Designing a nanobody against an Asp23/Gls24 family protein from Williamsia

How does a binder hold a surface that offers so little to grip? The target here is the Asp23/Gls24 family envelope stress response protein from Williamsia, and the site in question is built mostly from small side chains. Helices present alanines, a serine and a threonine, with a lysine close by. Next to them lies a strand whose backbone can form hydrogen bonds, and beyond that a loop rich in proline. There are few deep pockets and few charges to pair with, so a binder must find close nonpolar contact, use the backbone, and avoid stranding charges of its own.

The binder is a nanobody, a single antibody domain that reaches its target mainly through three loops, CDR1 to CDR3. Structures and binding changes alike are computed, by a model that judges predicted interfaces; nothing here has been measured. Residues are numbered sequentially along each chain.

Target sequence: MSSDAEVADAVVAATTSVPGVTGLNSGRFGEVATYTAGRRIVGVRLQEFSGEVHIEVDLSRNVMDTADAVRAAAEKASGRTITVIVEDVTVADPPPGEIADHDAVVGTQDPPGLAAADGDR

Starting nanobody sequence: DVQLVESGGGLVQAGGSLGLSCAASGTIVSANSAGWYRQAPGKQREMVATSLRGGGTIYADSAKGRFTISRDNAKNTVYLQMNSLKPEDTAVYYCNYKDLDESGRVRNYWGQGTQVTVSS

Modelled complex:
Amino acid sequence: MSSDAEVADAVVAATTSVPGVTGLNSGRFGEVATYTAGRRIVGVRLQEFSGEVHIEVDLSRNVMDTADAVRAAAEKASGRTITVIVEDVTVADPPPGEIADHDAVVGTQDPPGLAAADGDR
Amino acid sequence: DVQLVESGGGLVQAGGSLGLSCAASGTIVSANSAGWYRQAPGKQREMVATSLRGGGTIYADSAKGRFTISRDNAKNTVYLQMNSLKPEDTAVYYCNYKDLDESGRVRNYWGQGTQVTVSS
């Protein structure tokens, strides 16, 4: 039987391998974590038959699709029922082979003062 | 600062075997995961196999039973043994390492890719 530490590590690795996941999130006060001997595992909170995974996701992908894929991967990795909480959105680095020769889409992206630009995170 | 060097790609006949390797250098000591992705012409990049910190593995359905990922942490090297190769395995194969920074944010490191071509 796997310890909670081993389960949490497996969940983190599975979650971060899902396309669209940019990070794990420990909550506003750092409250979402699994503690092991000498380690704090960010963004995963486990219970006997369930758990929570708190993530940050890439805004350029469908957030619900990403969350769904994370749930499936985390359930497979843990053998537990997993609730996924999306805490924040971000913009991921482009994949290799992308060339930023025109610096993204010009003229349509940032209406003045209407977007909290950091809020797209 | 991490650099990834892939090797082992090439041309092989259907049913054949090929081994890929990817060595990581730089400041990364232990990756959270290390694995292989591939991208065939006209398709999106897809995960093929991932070796997880702590010893678990994840395989795409298309790779199960045919591909084996392994990792040598002392050498910071991940390997993909590909057996029973099919023409649909033809793609550029990319090594990927992931770690987490102090805030829990994923960092991705990618190799330049190595071509695998499976002829019928």
């Amino acid at each position: 039987m796997s310890s909670d530490a081993e389960v949490a590590d497996a969940v983190v690795a599975a979650t971060t391998s899902v396309p669209g996941v940019t990070g794990l999130n420990s909550g506003r006060f750092g409250e979402v974590a699994t503690y092991t001997a000498g380690r704090r595992i960010v963004g995963v909170r486990l219970q006997e038959f369930s758990g929570e995974v708190h993530i940050e996701v890439d805004l350029s992908r469908n957030v619900m699709d990403t969350a769904d894929a994370v749930r499936a991967a985390a359930e497979k990795a843990s053998g537990r029922t997993i609730t996924v909480i999306v805490e924040d959105v971000t913009v991921a680095d482009p994949p290799p082979g992308e060339i930023a020769d025109h610096d993204a889409v010009v003229g349509t992206q940032d209406p003045p003062g209407l977007a909290a630009a950091d809020g797209d995170r | 600062d991490v650099q990834l060097v892939e090797s082992g790609g090439g041309l092989v006949q259907a049913g054949g075997s090929l081994g890929l390797s990817c060595a990581a250098s730089g400041t990364i000591v232990s990756a959270n995961s290390a694995g292989w992705y591939r991208q065939a012409p006209g398709k999106q990049r897809e995960m093929v196999a991932t070796s997880l910190r702590g010893g678990g593995t994840i395989y795409a359905d298309s790779a199960k039973g045919r591909f084996t990922i392994s990792r040598d942490n002392a050498k910071n090297t991940v390997y993909l043994q590909m057996n029973s190769l099919k023409p649909e395995d033809t793609a550029v194969y990319y090594c990927n390492y992931k770690d987490l920074d102090e805030s829990g944010r994923v960092r991705n490191y990618w190799g330049q890719g190595t071509q695998v071509t499976v002829s019928s």

In the starting model, the binder's CDR2 residues L52 and I58 pack on the target's A13 and A14. In CDR3, K98 packs on T16 and S17, V106 packs on T16 and T22, and the backbones of G104 and V106 hydrogen-bond to the backbones of L24 and T22. The framework residues R45 and W110 pack on P96. This is the first working design, and each variant below is compared with the working design of its moment.

Problem: The binder's R53, in CDR2, sits close to the target's R39, and the two positive charges should repel. The variant R53→E reverses the binder's charge. Does an apparent attraction help?

Solution: The variant is expected to be a weaker binder, so the working design stays as it is. The model no longer settles on a trustworthy placement, so there are no new contacts to read, and the contacts do not explain why the opposite charge fails to help.

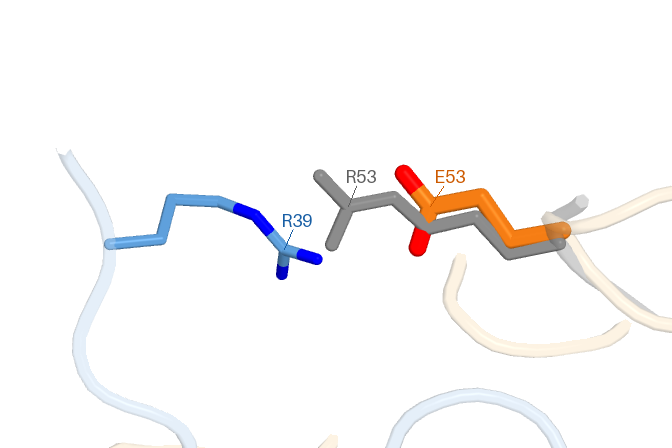
Close-up of R53→E, laid onto the earlier design's pose, with the old side chain in gray, the new one in orange and the target's R39 in blue. In every panel, a dashed line is a polar contact in that particular model; some don't hold up in repeat predictions, and the text doesn't count them.

Problem: R105, in CDR3, makes only light contact with the target's T22 and G23. R105→L replaces a long, charged side chain with a shorter, greasy one. Is the charge needed?

Solution: Without it, the design is predicted to bind less well, and R105 is kept. No reliable pose emerges for the variant. One possible reason is that leucine gives up the arginine's charge and polar reach near a strand that also carries the acidic E56.

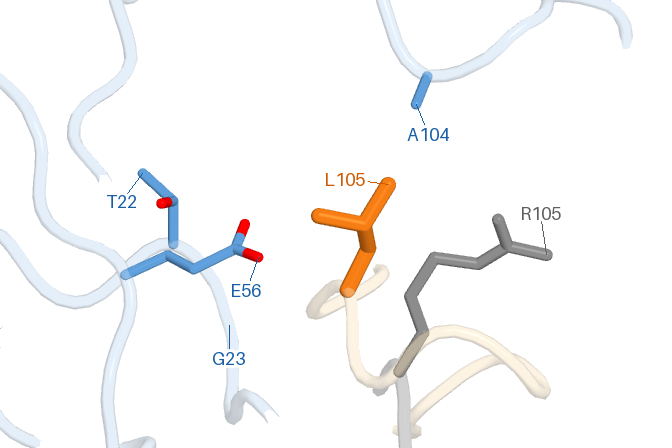
Close-up of R105→L, with the target's T22, G23, E56 and A104.

Problem: K98, also in CDR3, packs on the target's T16 and S17. K98→R keeps the positive charge but brings a bulkier end group. Are the two interchangeable here?

Solution: Not according to the model, which expects a weaker binder; the working design keeps its lysine. The pose is again uncertain. Since the charge is unchanged, the larger head group may simply suit this spot less well.

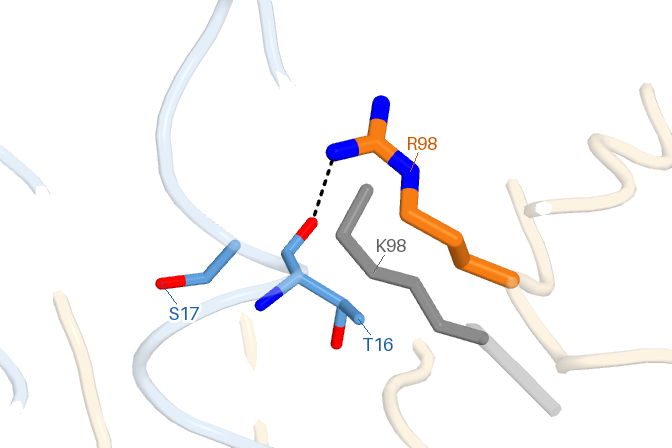
Close-up of K98→R, with the target's T16 and S17.

Problem: Three mutations now come together: R53→K and G56→L in CDR2, and N108→Q in CDR3. R53 is the residue near the target's R39, while G56 and N108 have no steady contact with the target. What might the set do?

Solution: This variant is expected to be a stronger binder and becomes the new working design. L56 now packs on the target's K76 and A77, K53 only grazes A13, and Q108 still touches nothing steadily. The pose shifts, so that Y37 packs on P19, L100 packs on T16, and the side chain of K98 hydrogen-bonds to the backbone of S17. The added nonpolar surface of L56 is a plausible contributor, but the three mutations were not separated.

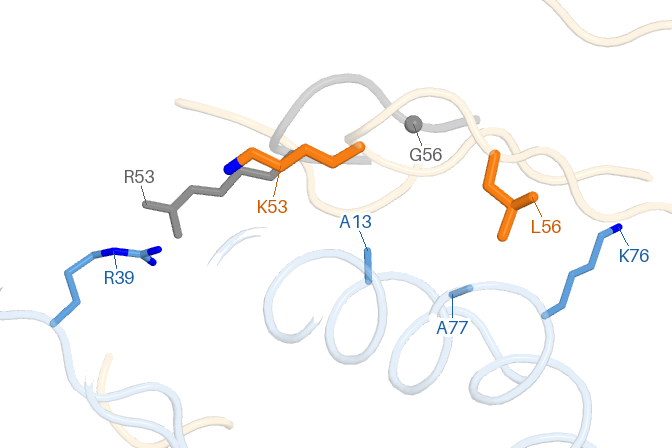
Close-up of R53→K and G56→L, with the target's A13, R39, K76 and A77.

Problem: R107, in CDR3, has no steady contact with the target. R107→Y swaps its charge for an aromatic ring. Can a residue that touches nothing be changed freely?

Solution: Apparently not, since the variant is a weaker binder by prediction and is set aside. Y107 makes no steady contact either, but the pose moves. Y37 gains a hydrogen bond to the backbone of S17, and T50 and I58 gain packing on S17 and A14, while K98 loses its bond to S17. That loss may matter, though the contacts alone do not settle it.

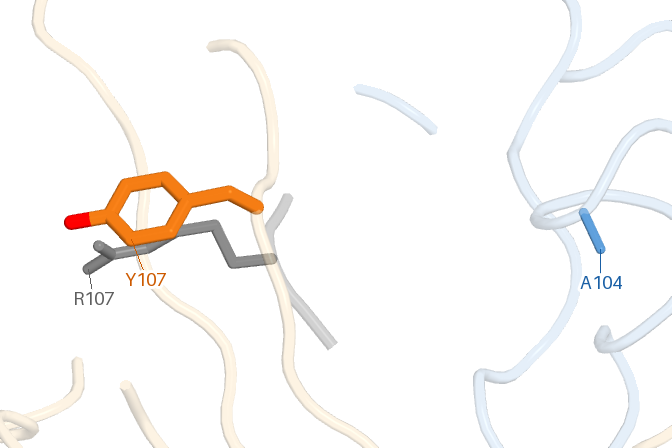
Close-up of R107→Y, with the target's A104.

Problem: The next variant combines T50→F, L56→D and R107→W. T50, in CDR2, brushes the target's S17; L56 packs on K76 and A77; R107 has no steady contact. How do two large aromatics and one new acid fare?

Solution: Much weaker binding is expected, and the working design is unchanged. F50 still only brushes S17, and neither D56 nor W107 finds a steady contact. Also gone are L52's packing on A14, K98's hydrogen bond to S17, and a salt bridge between R105 and E56. Replacing greasy L56 with a charged residue probably costs nonpolar packing, but the share of each mutation is unknown.

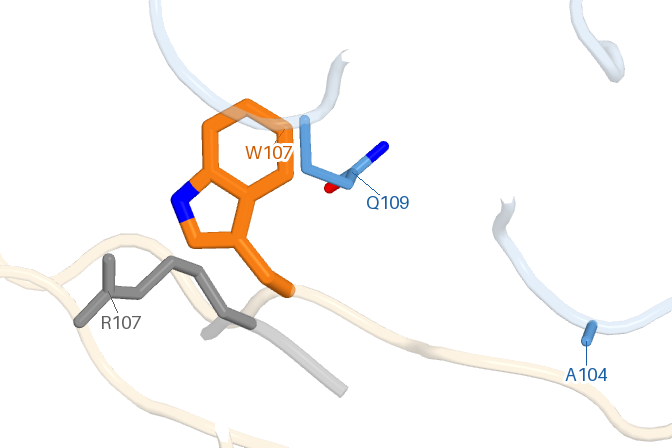
Close-up of R107→W, with the target's A104 and Q109.

Problem: Now L56→V, I58→V and R107→F are made together. L56 packs on the target's K76 and A77, I58 lightly touches S17 and A73, and R107 has no steady contact. Will smaller greasy residues in CDR2 serve as well?

Solution: The set is predicted to be a far weaker binder and is not carried forward. The nanobody adopts a different pose, in which V56 only grazes A10 while V58 and F107 have no steady contact. The two valines offer less surface than the residues they replace, which may contribute, but the set cannot say which mutation matters.

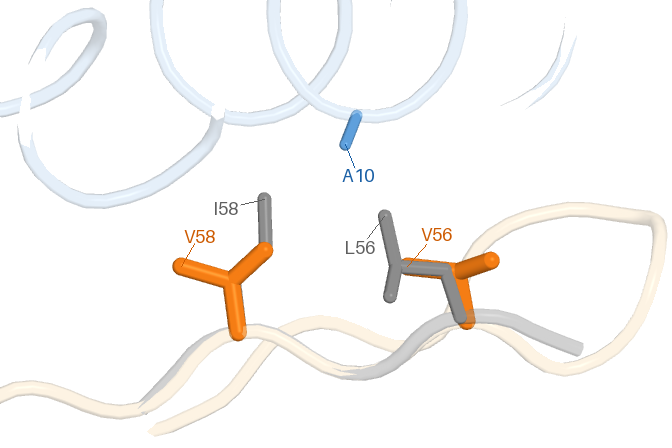
Close-up of L56→V and I58→V, with the old binder laid onto the new pose and the target's A10.

Problem: L52→M, L100→I and G104→F alter three contact residues at once. L52 packs on the target's A13 and A14, L100 packs on T16, and G104 bonds through its backbone to that of L24. Does a large ring in place of glycine pay off?

Solution: The model sees hardly any difference in binding, so the working design stands. Yet contacts increase: M52 adds S17, I100 keeps T16, F104 packs on V12, L24, I41 and V42 while keeping its backbone bond, and S33 hydrogen-bonds to S17. The extra packing may be offset by costs that the contacts do not show.

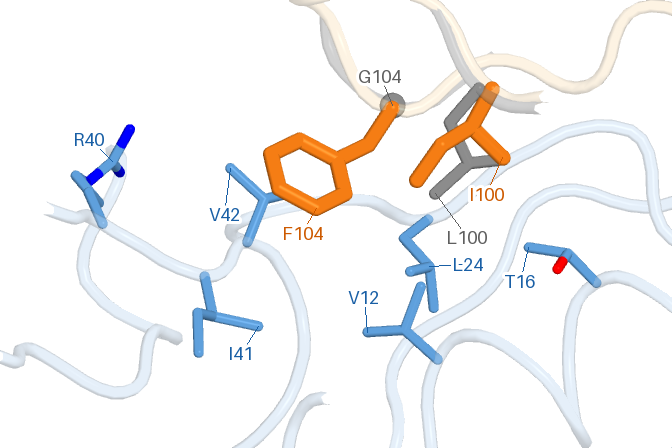
Close-up of G104→F and L100→I, with the target's V12, T16, L24, R40, I41 and V42.

Problem: I58, in CDR2, lightly touches the target's S17 and A73. I58→F is a single change, from a branched aliphatic side chain to an aromatic ring. Is there room to use it?

Solution: Yes, by the model's reckoning: this variant is expected to be a stronger binder, and it becomes the working design. The pose shifts and F58 packs on A73 and K76. The larger ring probably covers more nonpolar surface, including the carbon chain of the lysine, and here the gain belongs to one mutation.

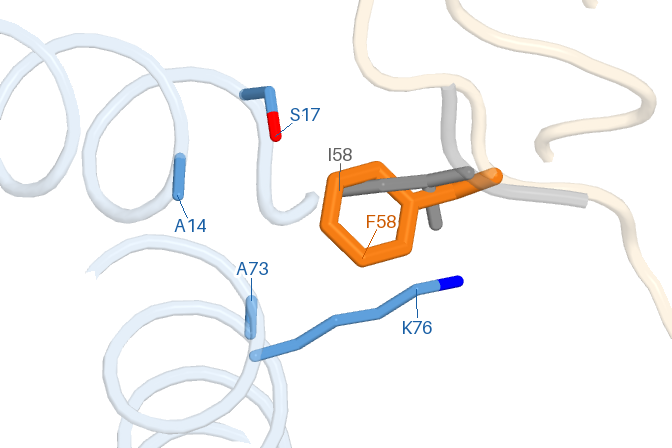
Close-up of I58→F, with the target's A14, S17, A73 and K76.

Problem: L56 packs on the target's K76 and A77, beside the new F58. L56→K places a positive charge there. Can lysine's long carbon chain stand in for leucine?

Solution: The prediction is a far weaker binder, and L56 remains. K56 merely grazes E6, while Y37 loses its packing on P19 and F58 loses both A73 and K76. Repulsion between two lysines is a likely reason for the displacement.

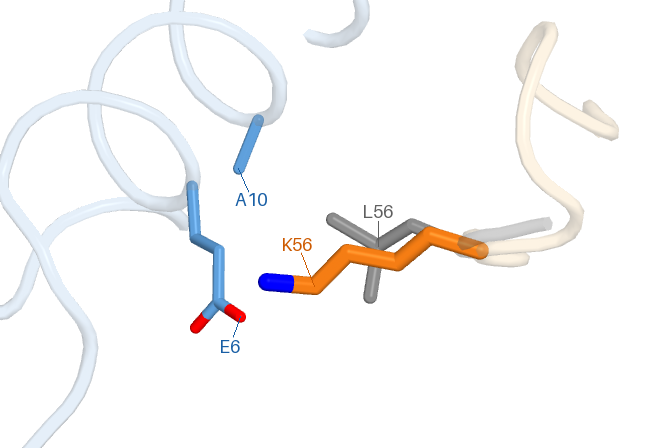
Close-up of L56→K, with the old binder laid onto the new pose and the target's E6 and A10.

Problem: Three prolines arrive together: T50→P, G104→P and V106→P. T50 brushes the target's S17. G104 and V106 form backbone hydrogen bonds with L24 and T22, and V106 also packs on T16 and T22. What does proline do to such a stretch?

Solution: Binding is expected to fall sharply, and the working design is retained. No dependable pose remains. Proline stiffens the chain and lacks the backbone N–H of other residues, so the paired backbones may be disturbed, although the three changes cannot be told apart.

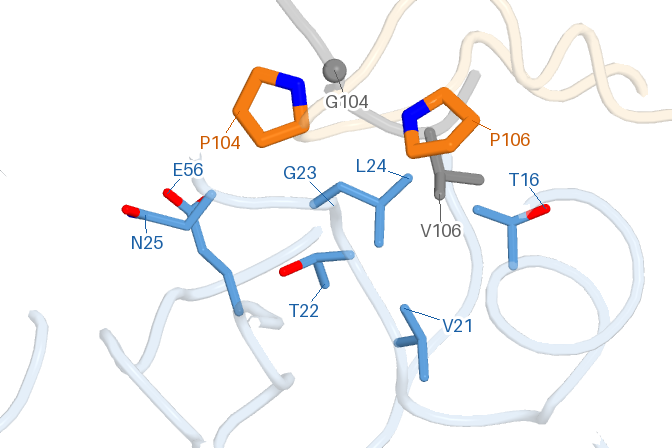
Close-up of V106→P and G104→P, laid onto the earlier design's pose, with the target's T16, V21, T22, G23, L24, N25 and E56.

Problem: L56→V is now tried alone, with F58 in place. L56 packs on the target's K76 and A77. How much does one carbon fewer matter?

Solution: Very little, it seems: the variant is expected to bind about as well, and the working design keeps leucine. V56 still packs on A77 but no longer on K76. Valine remains nonpolar, which may be enough here.

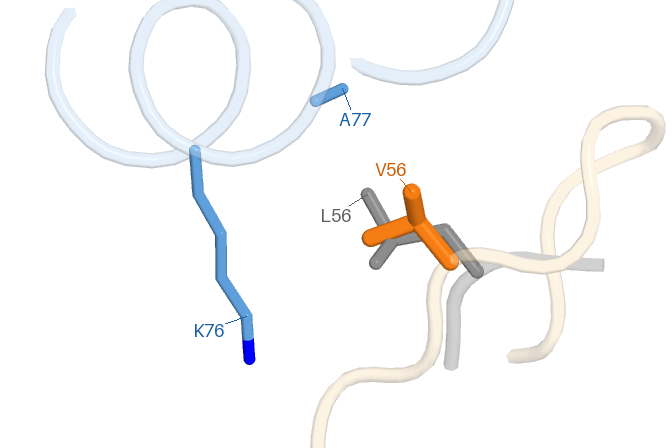
Close-up of L56→V, with the target's K76 and A77.

Problem: T50→V, L52→G and L100→Q are combined. T50 brushes the target's S17, L52 packs on A13 and A14, and L100 packs on T16. Can the site spare two leucines?

Solution: This variant is predicted to be a much weaker binder and goes no further. Its pose is not reliable. Removing one greasy side chain and making another polar probably strips away packing against the helix, though the blame cannot be divided.

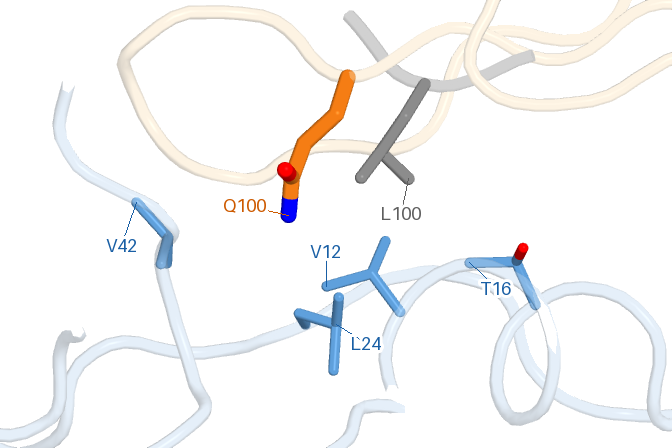
Close-up of L100→Q, with the target's V12, T16, L24 and V42.

Problem: T57→D, V106→H and R107→K come next. T57, in CDR2, lightly touches the target's K76; V106 packs on T16 and T22 and bonds through its backbone to T22; R107 has no steady contact. Could an acid near K76 help?

Solution: Taken as a set, the mutations are expected to weaken binding greatly, and none is kept. The model finds no convincing placement. Putting polar histidine where valine packed is one possible cause, while any benefit of D57 stays hidden.

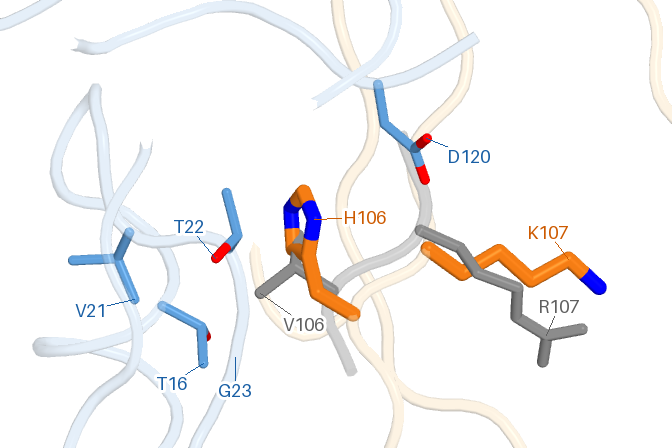
Close-up of V106→H and R107→K, laid onto the earlier design's pose, with the target's T16, V21, T22, G23 and D120.

Problem: V29, in CDR1, has no steady contact with the target. V29→Y adds a large aromatic side chain. Does it reach the surface?

Solution: It does not, and predicted binding is essentially level, so the working design is unchanged. The pose shifts, but Y29 makes no steady contact, which fits the flat result.

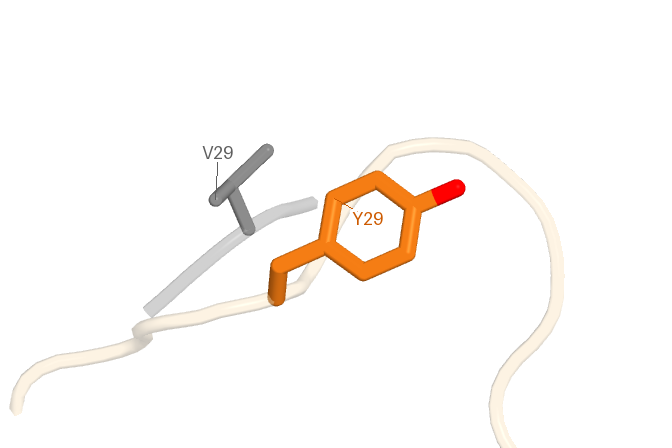
Close-up of V29→Y, with the old binder laid onto the new pose and no target residue near enough to be drawn.

Problem: Its neighbor S30 also lacks a steady contact with the target. S30→N supplies a longer polar side chain. Is that enough to find a partner?

Solution: Binding is expected to stay about where it was, and S30 is kept. The pose shifts a little, but N30 still has no steady partner, so little change is reasonable.

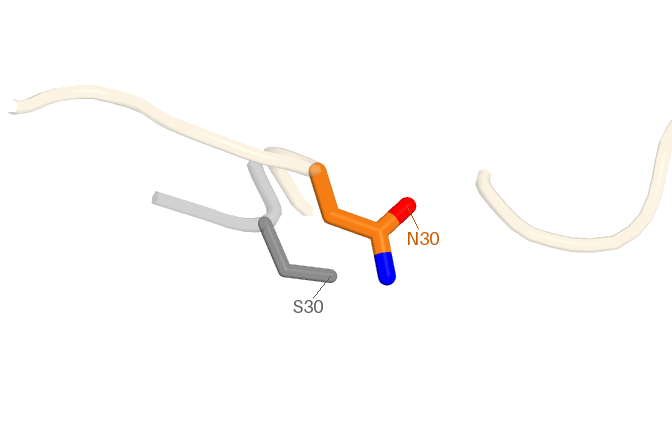
Close-up of S30→N, with no target residue near enough to be drawn.

Problem: K98→N, R105→H and R107→K change three positive CDR3 residues. K98 hydrogen-bonds through its side chain to the backbone of the target's S17, R105 lightly touches T22, G23, E56 and T90, and R107 has no steady contact. What if these side chains are shortened?

Solution: A far weaker binder is the expected result, and the working design holds. N98 only grazes T16 and S17, H105 loses its touch on T90, K107 gains nothing, and N32 no longer packs on A13. Asparagine is shorter than lysine and uncharged, which may explain the lost bond, but the drop belongs to the whole set.

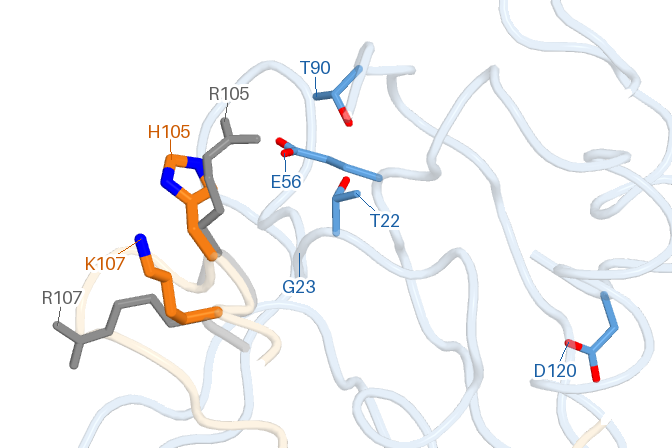
Close-up of R105→H and R107→K, with the target's T22, G23, E56, T90 and D120.

Problem: E102, in CDR3, barely meets the target's V42. E102→P removes a charge and stiffens the loop. Does this part of the loop matter?

Solution: The model predicts nearly equal binding, and E102 stays. P102 touches V42 just as lightly, while R45 loses its packing on P95 and W110 its packing on P96. Why those losses cost so little is not clear from the contacts.

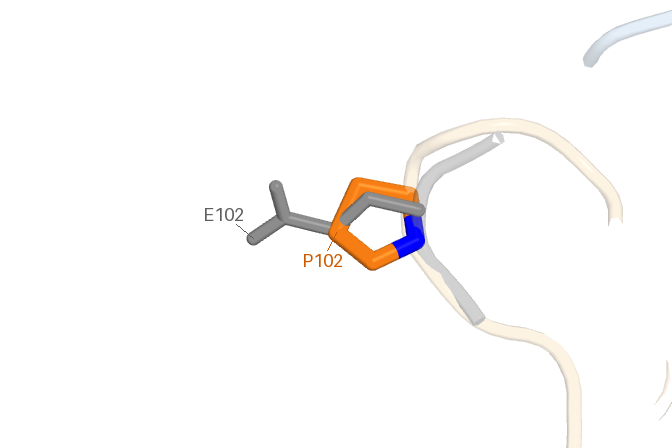
Close-up of E102→P, with no target residue near enough to be drawn.

The best design overall is therefore the one that carries R53→K, G56→L, N108→Q and I58→F. It is expected to be a far stronger binder than the starting nanobody, although the model is only moderately confident in its interface.

Final nanobody sequence: DVQLVESGGGLVQAGGSLGLSCAASGTIVSANSAGWYRQAPGKQREMVATSLKGGLTFYADSAKGRFTISRDNAKNTVYLQMNSLKPEDTAVYYCNYKDLDESGRVRQYWGQGTQVTVSS

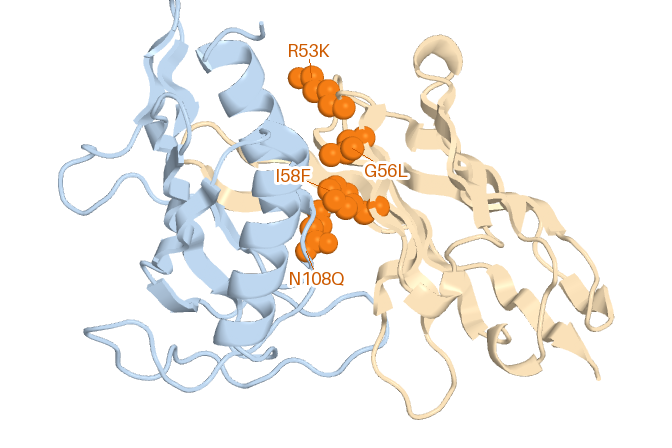
The whole final complex, with the target in pale blue, the binder in pale orange and the side chains that differ from the start as orange spheres.

What does this target want from a binder? Above all, the predictions favor nonpolar side chains in CDR2 facing the helices. Position 56 suits leucine, and valine serves about as well once F58 is present; lysine there is strongly disfavored, and aspartate appeared only in a set that failed. Position 58 favors phenylalanine over isoleucine, packed on the target's A73 and K76. L52 and L100 cover A13, A14 and T16; methionine and isoleucine were tolerated there together, whereas glycine and glutamine belonged to a much weaker set.

In CDR3, lysine is favored at 98, where it bonds to the backbone of S17, and even arginine is predicted to be worse. Arginine is favored over leucine at 105. G104 and V106 pair with the backbones of L24 and T22, so prolines there look risky, though they were tested only as part of a set. R107 is best left alone: tyrosine is predicted to weaken binding, even though the arginine touches nothing steadily. At position 53 glutamate is disfavored, while lysine arrived with other mutations and its own effect is unknown.

Around the edge, Y37 packs on P19, R45 and W110 pack on the prolines P95 and P96, and Q39 hydrogen-bonds to E98. None of these four was mutated, so their worth is untested. Positions 29, 30 and 102 seem to offer little, at least for the changes tried. More contact is also no guarantee of better predicted binding, as F104 shows.